The target, a GAF domain-containing protein from Pseudomonadota: MTDLNKVLGAYERGSSATLDAFGEACQSVFAPRLMTVFAWNSESDLCTRIWSNRPNSYPVPAEKKMGPTEWGACVLHAGEPWYGLDEAAIRKAFFDHEKILALGCGACLSAAIKWDGQIIGAVSVLDVEGAYVPTDADRLERMVAALVPVLLARR

The starting design, a 70-residue minibinder: MDKEEVYKELDKVYDALSDEEKLKVFENGSEDKEEAMDWFYENIVKENPDLTKEEAAEYFLNALAEKFSI

Predicted starting complex, target first:
């Protein structure tokens, strides 16, 4: 896990450097067209986008109150990886689906960031339809644990 | 809440938006008001039958304001 070691090595430079290194690690593994990182407060149901590879379309910071969506139930409440295979899944899952599709995205993986039995954030990577298989979600889930210090520092 | 009551409430929320806010709704994945209300009814209200009128209105406003975005 050479790319993950670069993320860990960025801890001494703080949260911004760590997020950038994590973005680079995900770029080498998934090459996503769109990638975002959320911090999540389960008591207020408030998400904050803290990193984006497309800041013109998905700016940082952005505070969001996640409604009772299928994605939210899966990732934020159940802590399970989410996997949308095609454009139809994107249209069903996300209110901003036309914006997502306009970026050329038609597949999405999401994984919860977990600490001490709690879900504290999430990462999503998106690319063209057909770009991902189920085991990619498992790989993402293992990688996102490297962001725990970043999310704890915000608390 | 039955379907007719839901759409009446969503209609009120949408119509209270400013012109600038309505333009953002268009840019964020709904081509018009009816499509935004249909998406919300199909994907939020039907899937969460215990929602109150007040909760549905708040969540619809959040969806319109890009709070349900990636």
């Amino acid at each position: 896990m050479t790319d993950l070691n670069k993320v860990l090595g960025a801890y001494e430079r703080g949260s911004s450097a760590t997020l950038d290194a994590f973005g680079e690690a995900c770029q080498s593994v998934f090459a996503p067209r769109l990638m975002t990182v959320f911090a999540w407060n389960s008591e207020s149901d408030l998400c904050t986008r803290i990193w984006s590879n497309r800041p013109n379309s998905y700016p940082v910071p952005a505070e969001k109150k996640m409604g009772p969506t299928e994605w939210g139930a899966c990732v934020l409440h159940a802590g399970e990886p989410w996997y949308g295979l095609d454009e139809a899944a994107i249209r069903k899952a996300f209110f901003d689906h036309e914006k997502i599709l306009a970026l050329g995205c038609g597949a999405c993986l999401s994984a919860a960031i977990k600490w001490d039995g709690q879900i504290i954030g999430a990462v999503s990577v998106l690319d063209v339809e057909g770009a991902y298989v189920p085991t990619d979600a498992d790989r993402l889930e293992r990688m996102v644990a490297a962001l725990v210090p970043v999310l704890l520092a915000r608390r | 809440m039955d379907k007719e009551e839901v759409y009446k409430e969503l209609d009120k929320v949408y119509d209270a938006l400013s012109d600038e806010e309505k333009l953002k709704v268009f840019e964020n994945g709904s081509e018009d008001k009816e499509e935004a209300m249909d998406w919300f009814y199909e994907n939020i209200v039907k899937e969460n039958p215990d929602l109150t009128k007040e909760e549905a209105a708040e969540y619809f406003l959040n969806a319109l304001a890009e709070k349900f975005s990636i």

The target's site combined strand residues, including Arg49 and Leu126, with a loop from Lys65 to Thr69 and another carrying Phe94, Phe95 and Asp96. Its Lys64 and Lys99 added positive charge. All structures and binding effects here were computed, and only experiments could confirm them.

The first mutant made the binder edits Gly29→Ile, Asn48→Met and Ala63→Val. Gly29 had grazed target Glu98, Asn48 had hydrogen-bonded to the backbone of target Pro68, and Ala63 had rested on target Phe95. The complex was predicted to form far less readily than with the start. No reliable pose emerged, though losing the asparagine's hydrogen bond may have contributed.

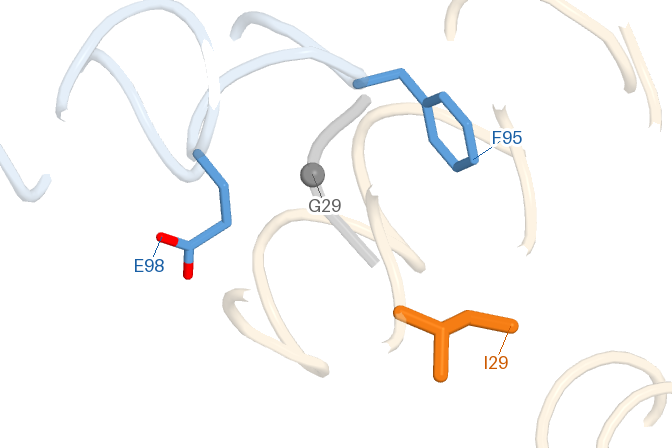
Gly29→Ile is overlaid on the earlier pose, with the old residue gray, the new one orange, and target Phe95 and Glu98 blue. In every panel, a dashed line is a polar contact in that particular model; some don't hold up in repeat predictions, and the text doesn't count them.

Again from the start came Asn28→Ser, Tyr59→Leu and Lys67→Tyr. Asn28 had brushed target Lys99, Tyr59 had covered target Gly67 and Pro68, and Lys67 had lain against target Lys64. The edits appeared to impair predicted binding severely. The binder could not be placed confidently; perhaps leucine substituted poorly for a flat ring against the glycine and proline.

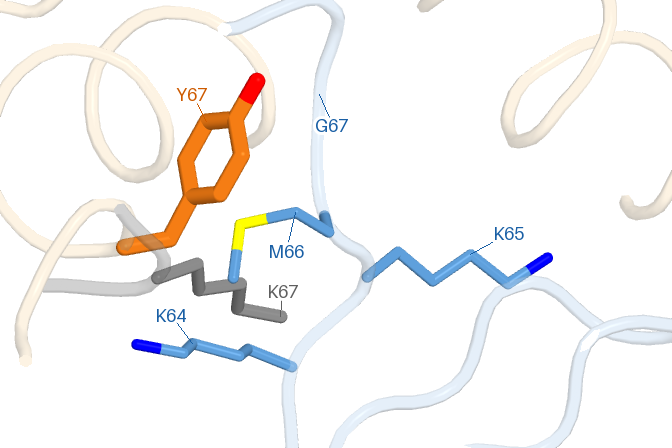
Lys67→Tyr is shown with target Lys64, Lys65, Met66 and Gly67.

Ser30→Ile, Glu66→Gly and Ser69→Asp altered the binder's loops. Ser30 had skimmed target Phe95, Glu66 had formed a salt bridge with target Lys99, and Ser69 had hydrogen-bonded to target Arg49 and Lys64. This mutant gained predicted affinity and became the best design so far. Ile30 packed against target Phe95, while Asp69 paired with target Arg49 and touched target Tyr58. Together these gains probably outweighed the lost Glu66 bridge and the nearby negative charge of target Asp96.

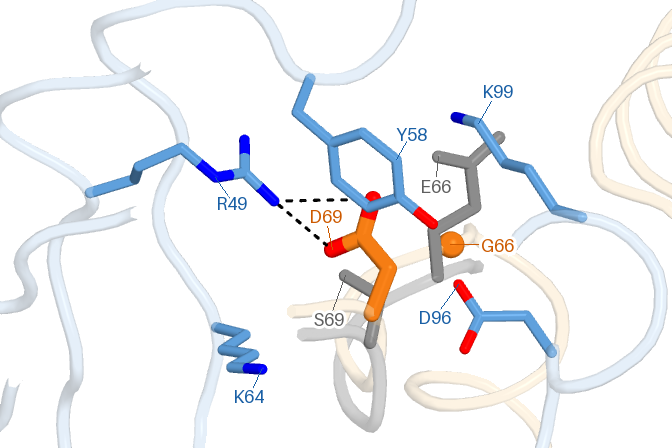
Ser69→Asp and Glu66→Gly are shown with target Arg49, Tyr58, Lys64, Asp96 and Lys99.

On that background, Ile44→Leu and Leu64→Met changed a third-helix contact with target Pro68 and Thr69 and a fourth-helix contact with target Phe95. Computed binding was about unchanged, and neither edit was kept. Leu44 lay on target Gly67 and Pro68. Met64 made no lasting contact, but binder Phe40 reached target Phe95, possibly compensating.

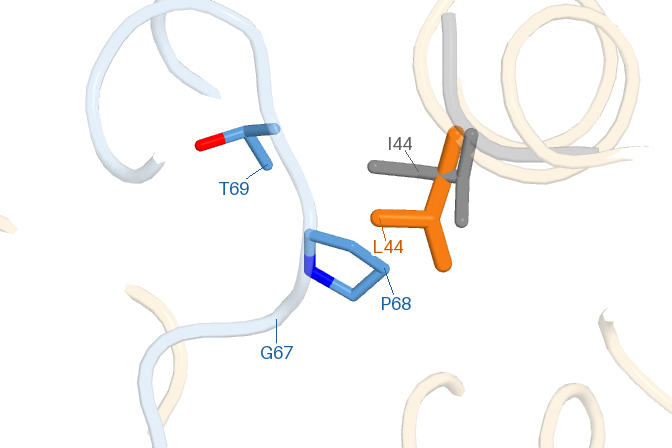
Ile44→Leu appears beside target Gly67, Pro68 and Thr69.

Phe60→Leu and Phe68→Tyr replaced rings that had both touched target Phe95, with Phe68 also meeting target Met66 and Thr69. The complex was expected to form much less readily than with the best design so far. No dependable pose was found. A smaller side chain at 60 or a hydroxyl at 68 could have disturbed the nonpolar packing.

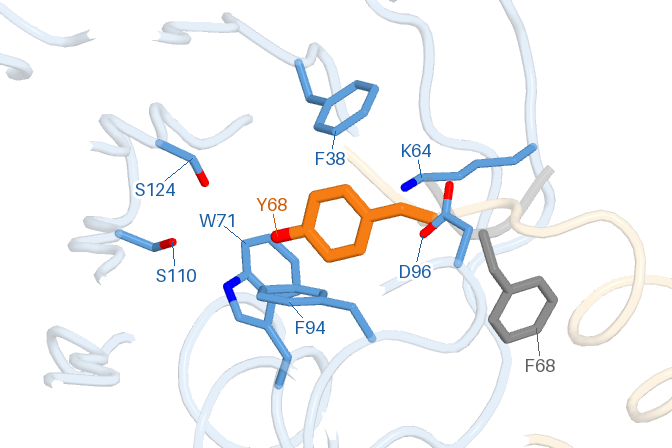
Phe68→Tyr is laid onto the earlier pose near target Phe38, Trp71, Phe94 and Asp96.

Ile44→Trp and Phe68→Ile came next. Ile44 had sat on target Pro68 and Thr69, and Phe68 had spanned target Met66, Thr69 and Phe95. The pair appeared to weaken modelled binding greatly. Trp44 still covered its loop, but Ile68 only grazed the target, and binder Ala36 and Leu64 left target Phe95. The short, branched isoleucine may have lacked the necessary reach.

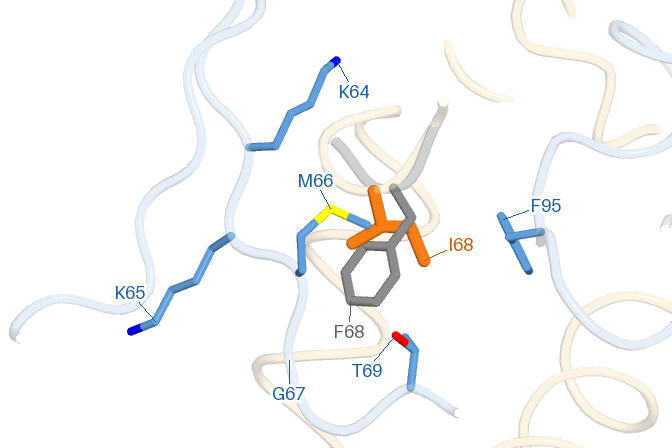
Phe68→Ile is shown with target Lys65, Met66, Thr69 and Phe95.

Another mutant combined Gly29→Asp, Ala63→Met and Asp69→Tyr. Gly29 had brushed target Glu98 and Lys99, Ala63 had touched target Phe95, and Asp69 had paired with target Arg49. Predicted affinity fell. Asp29 scarcely reached the target and Met63 stayed on target Phe95, while Tyr69 lay against target Lys64. The missing salt bridge was a plausible cause, as was binder Leu64 losing target Phe95.

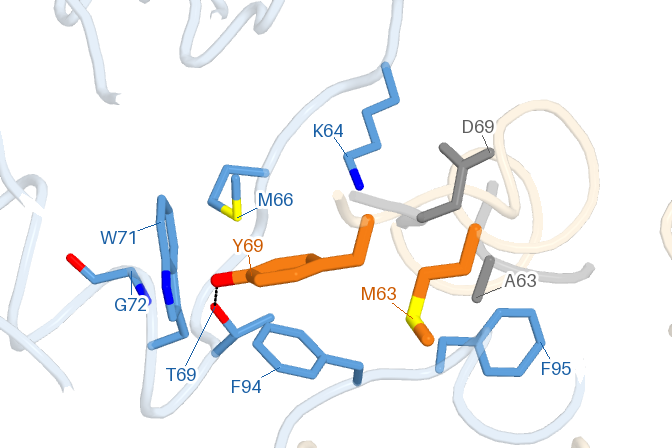
Asp69→Tyr and Ala63→Met appear with target Lys64, Met66, Phe94 and Phe95.

Phe60→Asn and Ile70→Tyr changed a contact with target Phe95 and the binder's terminal residue, which had nestled among target Thr36, Tyr58, Phe94, Ser124 and Leu126. Computed binding was much weaker than for the best design so far, with no trustworthy pose. Tyrosine may have crowded the pocket, or polar asparagine may have spoiled the packing at 60.

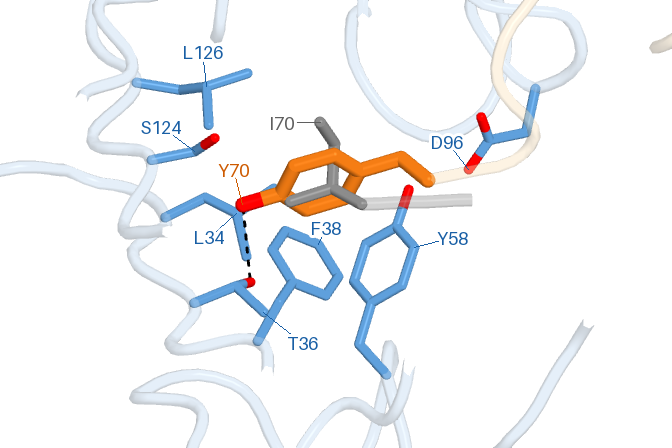
Ile70→Tyr is shown among target Thr36, Tyr58, Ser124 and Leu126.

Ala63→Gly, Leu64→Val and Phe68→Met all replaced residues lying against target Phe95. The complex was predicted to form more readily, making this the best design so far. Gly63 hardly touched that ring, Val64 stayed on it, and Met68 met both it and target Met66. Backbone hydrogen bonds appeared from binder Lys67 to target Lys65 and from binder Ile70 to target Asp96, although binder Glu58 lost its salt bridge to target Lys65. Slimmer side chains may have let the binder's tail settle better.

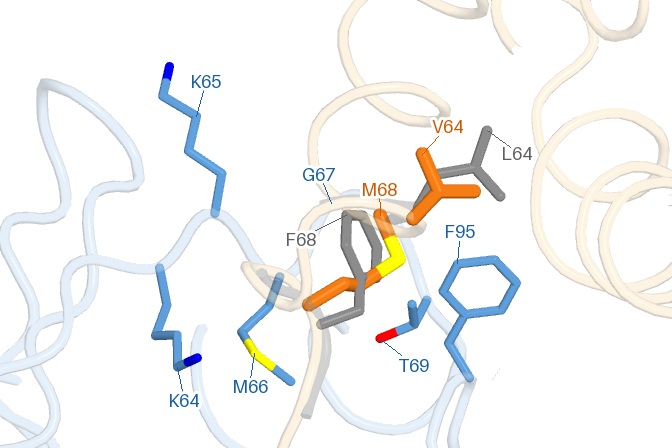
Phe68→Met and Leu64→Val are shown with target Lys65, Met66, Thr69 and Phe95.

That design then received Tyr59→Phe, Val64→Phe and Lys67→Met. The old residues had respectively covered target Gly67 and Pro68, touched target Phe95, and bonded backbone to backbone with target Lys65. The edits appeared to impair predicted binding sharply. Without a credible pose, the lost hydroxyl, added bulk and lost charge all remained possible causes.

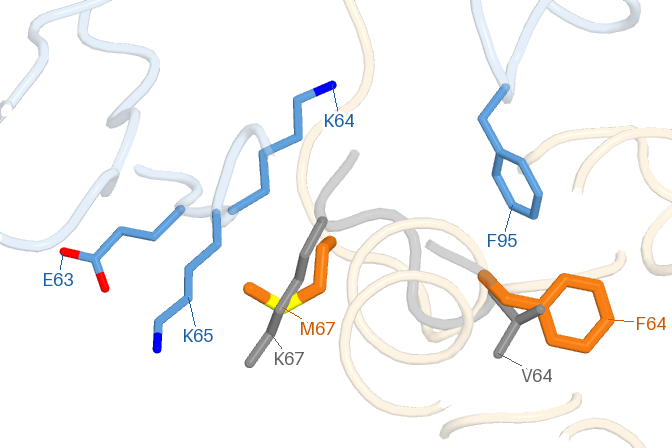
Lys67→Met and Val64→Phe appear with target Glu63, Lys64, Lys65 and Phe95.

Asn48→Val and Met68→Asn replaced the hydrogen-bond partner of target Pro68 and the side chain lying on target Met66 and Phe95. This mutant showed a large loss of predicted affinity, and its placement was uncertain. Either swap may have mismatched the surface, since valine's side chain cannot donate a hydrogen bond and asparagine offers little nonpolar area.

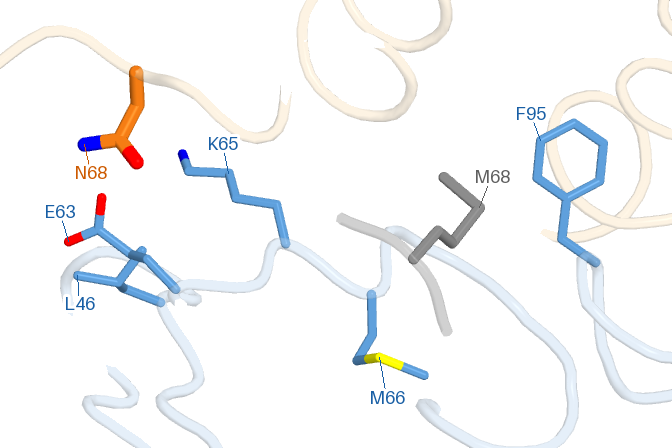
Met68→Asn is overlaid on the earlier pose beside target Lys65, Met66 and Phe95.

Tyr59→Val, Met68→Tyr and Asp69→Gln were tried together. Tyr59 and Met68 had lined the target loop from Met66 to Pro68, while Asp69 by now had salt bridges to target Arg49, Lys64 and Lys99. Modelled binding was greatly weakened, and no convincing pose resulted. Neutral glutamine could not have kept those bridges, though the other edits may have mattered as much.

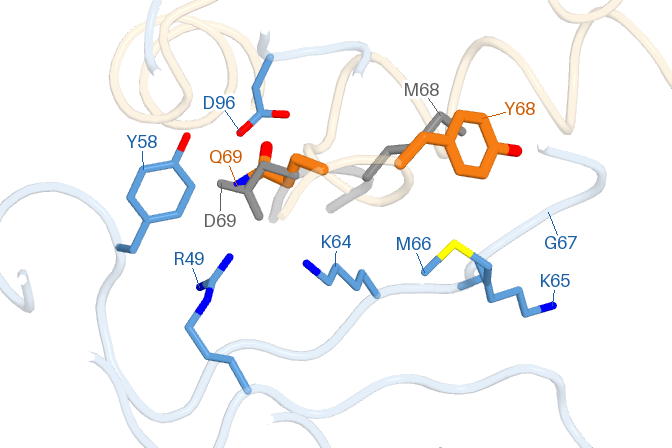
Asp69→Gln and Met68→Tyr are shown with target Arg49, Tyr58, Lys64 and Met66.

Tyr59→Asp, Val64→Met and Met68→Ser changed residues that had collectively covered target Met66, Gly67, Pro68 and Phe95. The complex was expected to form far less readily, and its geometry was unresolved. Because Met64 had been tolerated in an earlier mutant, the small polar residues at 59 and 68 seemed likelier causes.

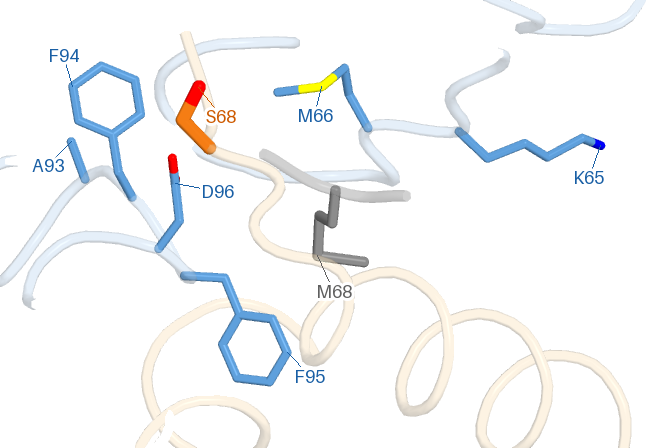
Met68→Ser is laid onto the earlier pose near target Met66, Phe94 and Phe95.

Asn48→Ile, Asn62→Tyr and Met68→Tyr followed. Asn48 had bonded to target Pro68, Asn62 had grazed target Lys65, and Met68 had touched target Met66 and Phe95. The edits appeared to damage computed binding badly. The binder shifted, with Ile48 and Tyr62 making no stable contact and Tyr68 bonding backbone to backbone with target Phe95. Binder Trp39 lost its hydrogen bond to target Arg91. Removing the anchor at 48 or accommodating tyrosine at 68 may have driven the move.

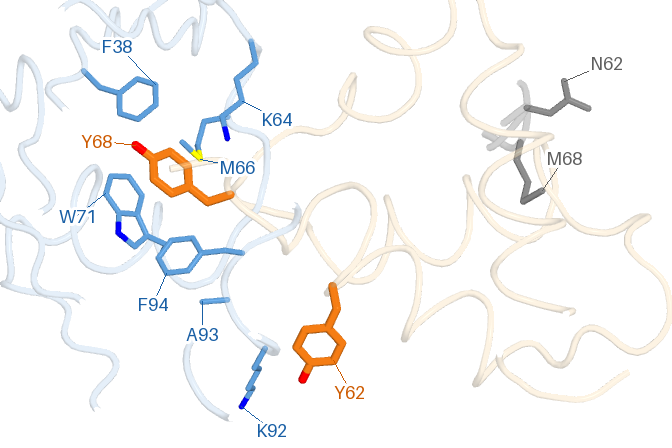
Met68→Tyr and Asn62→Tyr appear near target Met66, Trp71 and Phe94, with the old binder laid onto the new pose.

In the mutant with Glu54→Asp, Met68→Trp and Asp69→Glu, the old Glu54 had made no regular target contact, Met68 had lain on target Met66 and Phe95, and Asp69 had paired with target Arg49, Lys64 and Lys99. Predicted affinity dropped. Trp68 kept the packing and hydrogen-bonded to the backbone of target Lys65, while Glu69 retained the bridges except that to target Lys64. These contacts did not clearly explain the loss, though larger residues may have fitted less comfortably.

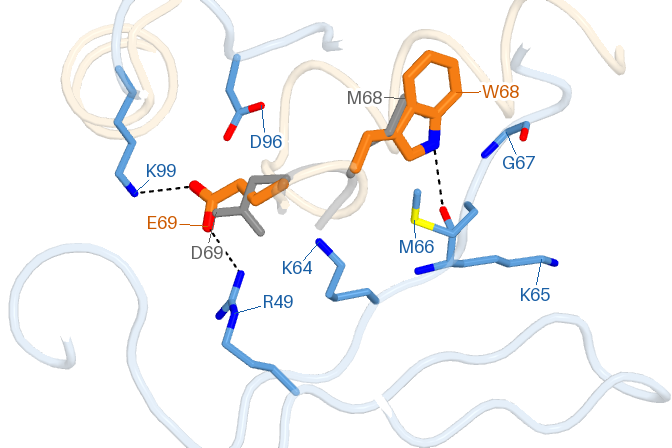
Asp69→Glu and Met68→Trp are shown with target Arg49, Lys64, Lys65, Met66 and Lys99.

Val64→Leu and Ile70→Leu changed a contact with target Phe95 and the residue seated among target Tyr58, Phe94, Ile100, Ser124 and Leu126. Computed binding improved on the best design so far, and both edits were kept. Leu64 touched target Phe95, which binder Met68 left. Leu70 stayed in the pocket, keeping its backbone bond to target Arg49 but losing those to target Thr36 and Asp96. Binder Trp39 gained packing and a hydrogen bond with target Lys92, suggesting a favorable reseating that neither edit alone could be credited with.

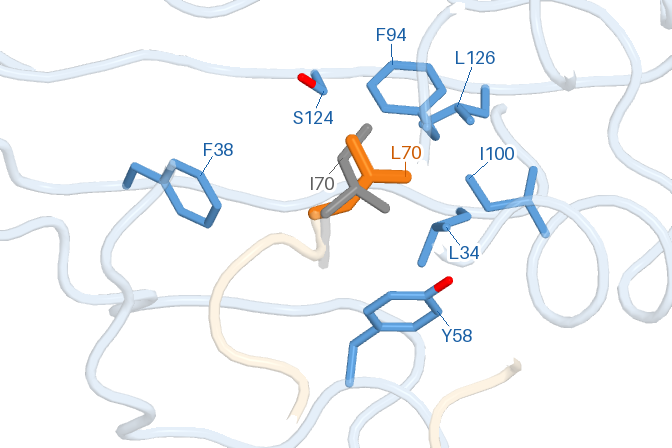
Ile70→Leu is shown among target Tyr58, Phe94, Ile100 and Leu126.

That mutant ranked best overall, with predicted binding far better than the start. It carried Ser30→Ile, Ala63→Gly, Glu66→Gly, Phe68→Met, Ser69→Asp and Ile70→Leu.

Its sequence: MDKEEVYKELDKVYDALSDEEKLKVFENGIEDKEEAMDWFYENIVKENPDLTKEEAAEYFLNGLAGKMDL

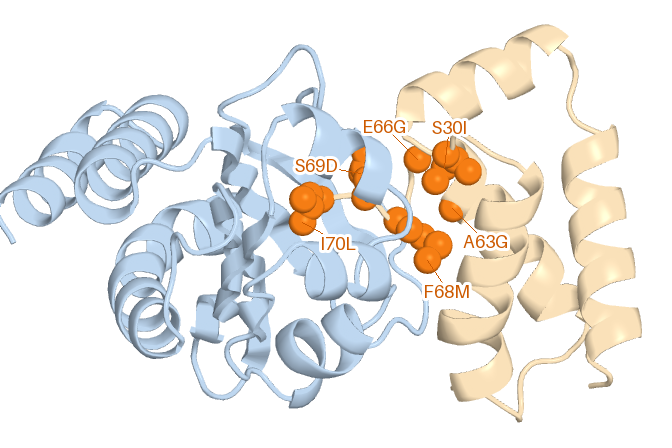
The whole final complex shows the target in pale blue and the binder in pale orange, with side chains that differ from the start as orange spheres.

Since edits always came in groups, preferences at single positions remained inferences. The predictions favored a binder tail with flexible, nonpolar methionine at 68, a short acid at 69 facing target Arg49, Lys64 and Lys99, and an aliphatic residue at 70 in the pocket by target Tyr58 and Leu126. They favored surrounding target Phe95 with binder Ile30, Ala36, Trp39, Phe60 and Leu64, keeping position 63 small, and holding target Pro68 with binder Ile44, Tyr59 and the amide of Asn48. They disfavored mutants that replaced binder Asn48, Tyr59, Phe60, Lys67 or Asp69, put tyrosine at 68 or 70, or gave position 68 tryptophan, isoleucine or a small polar side chain.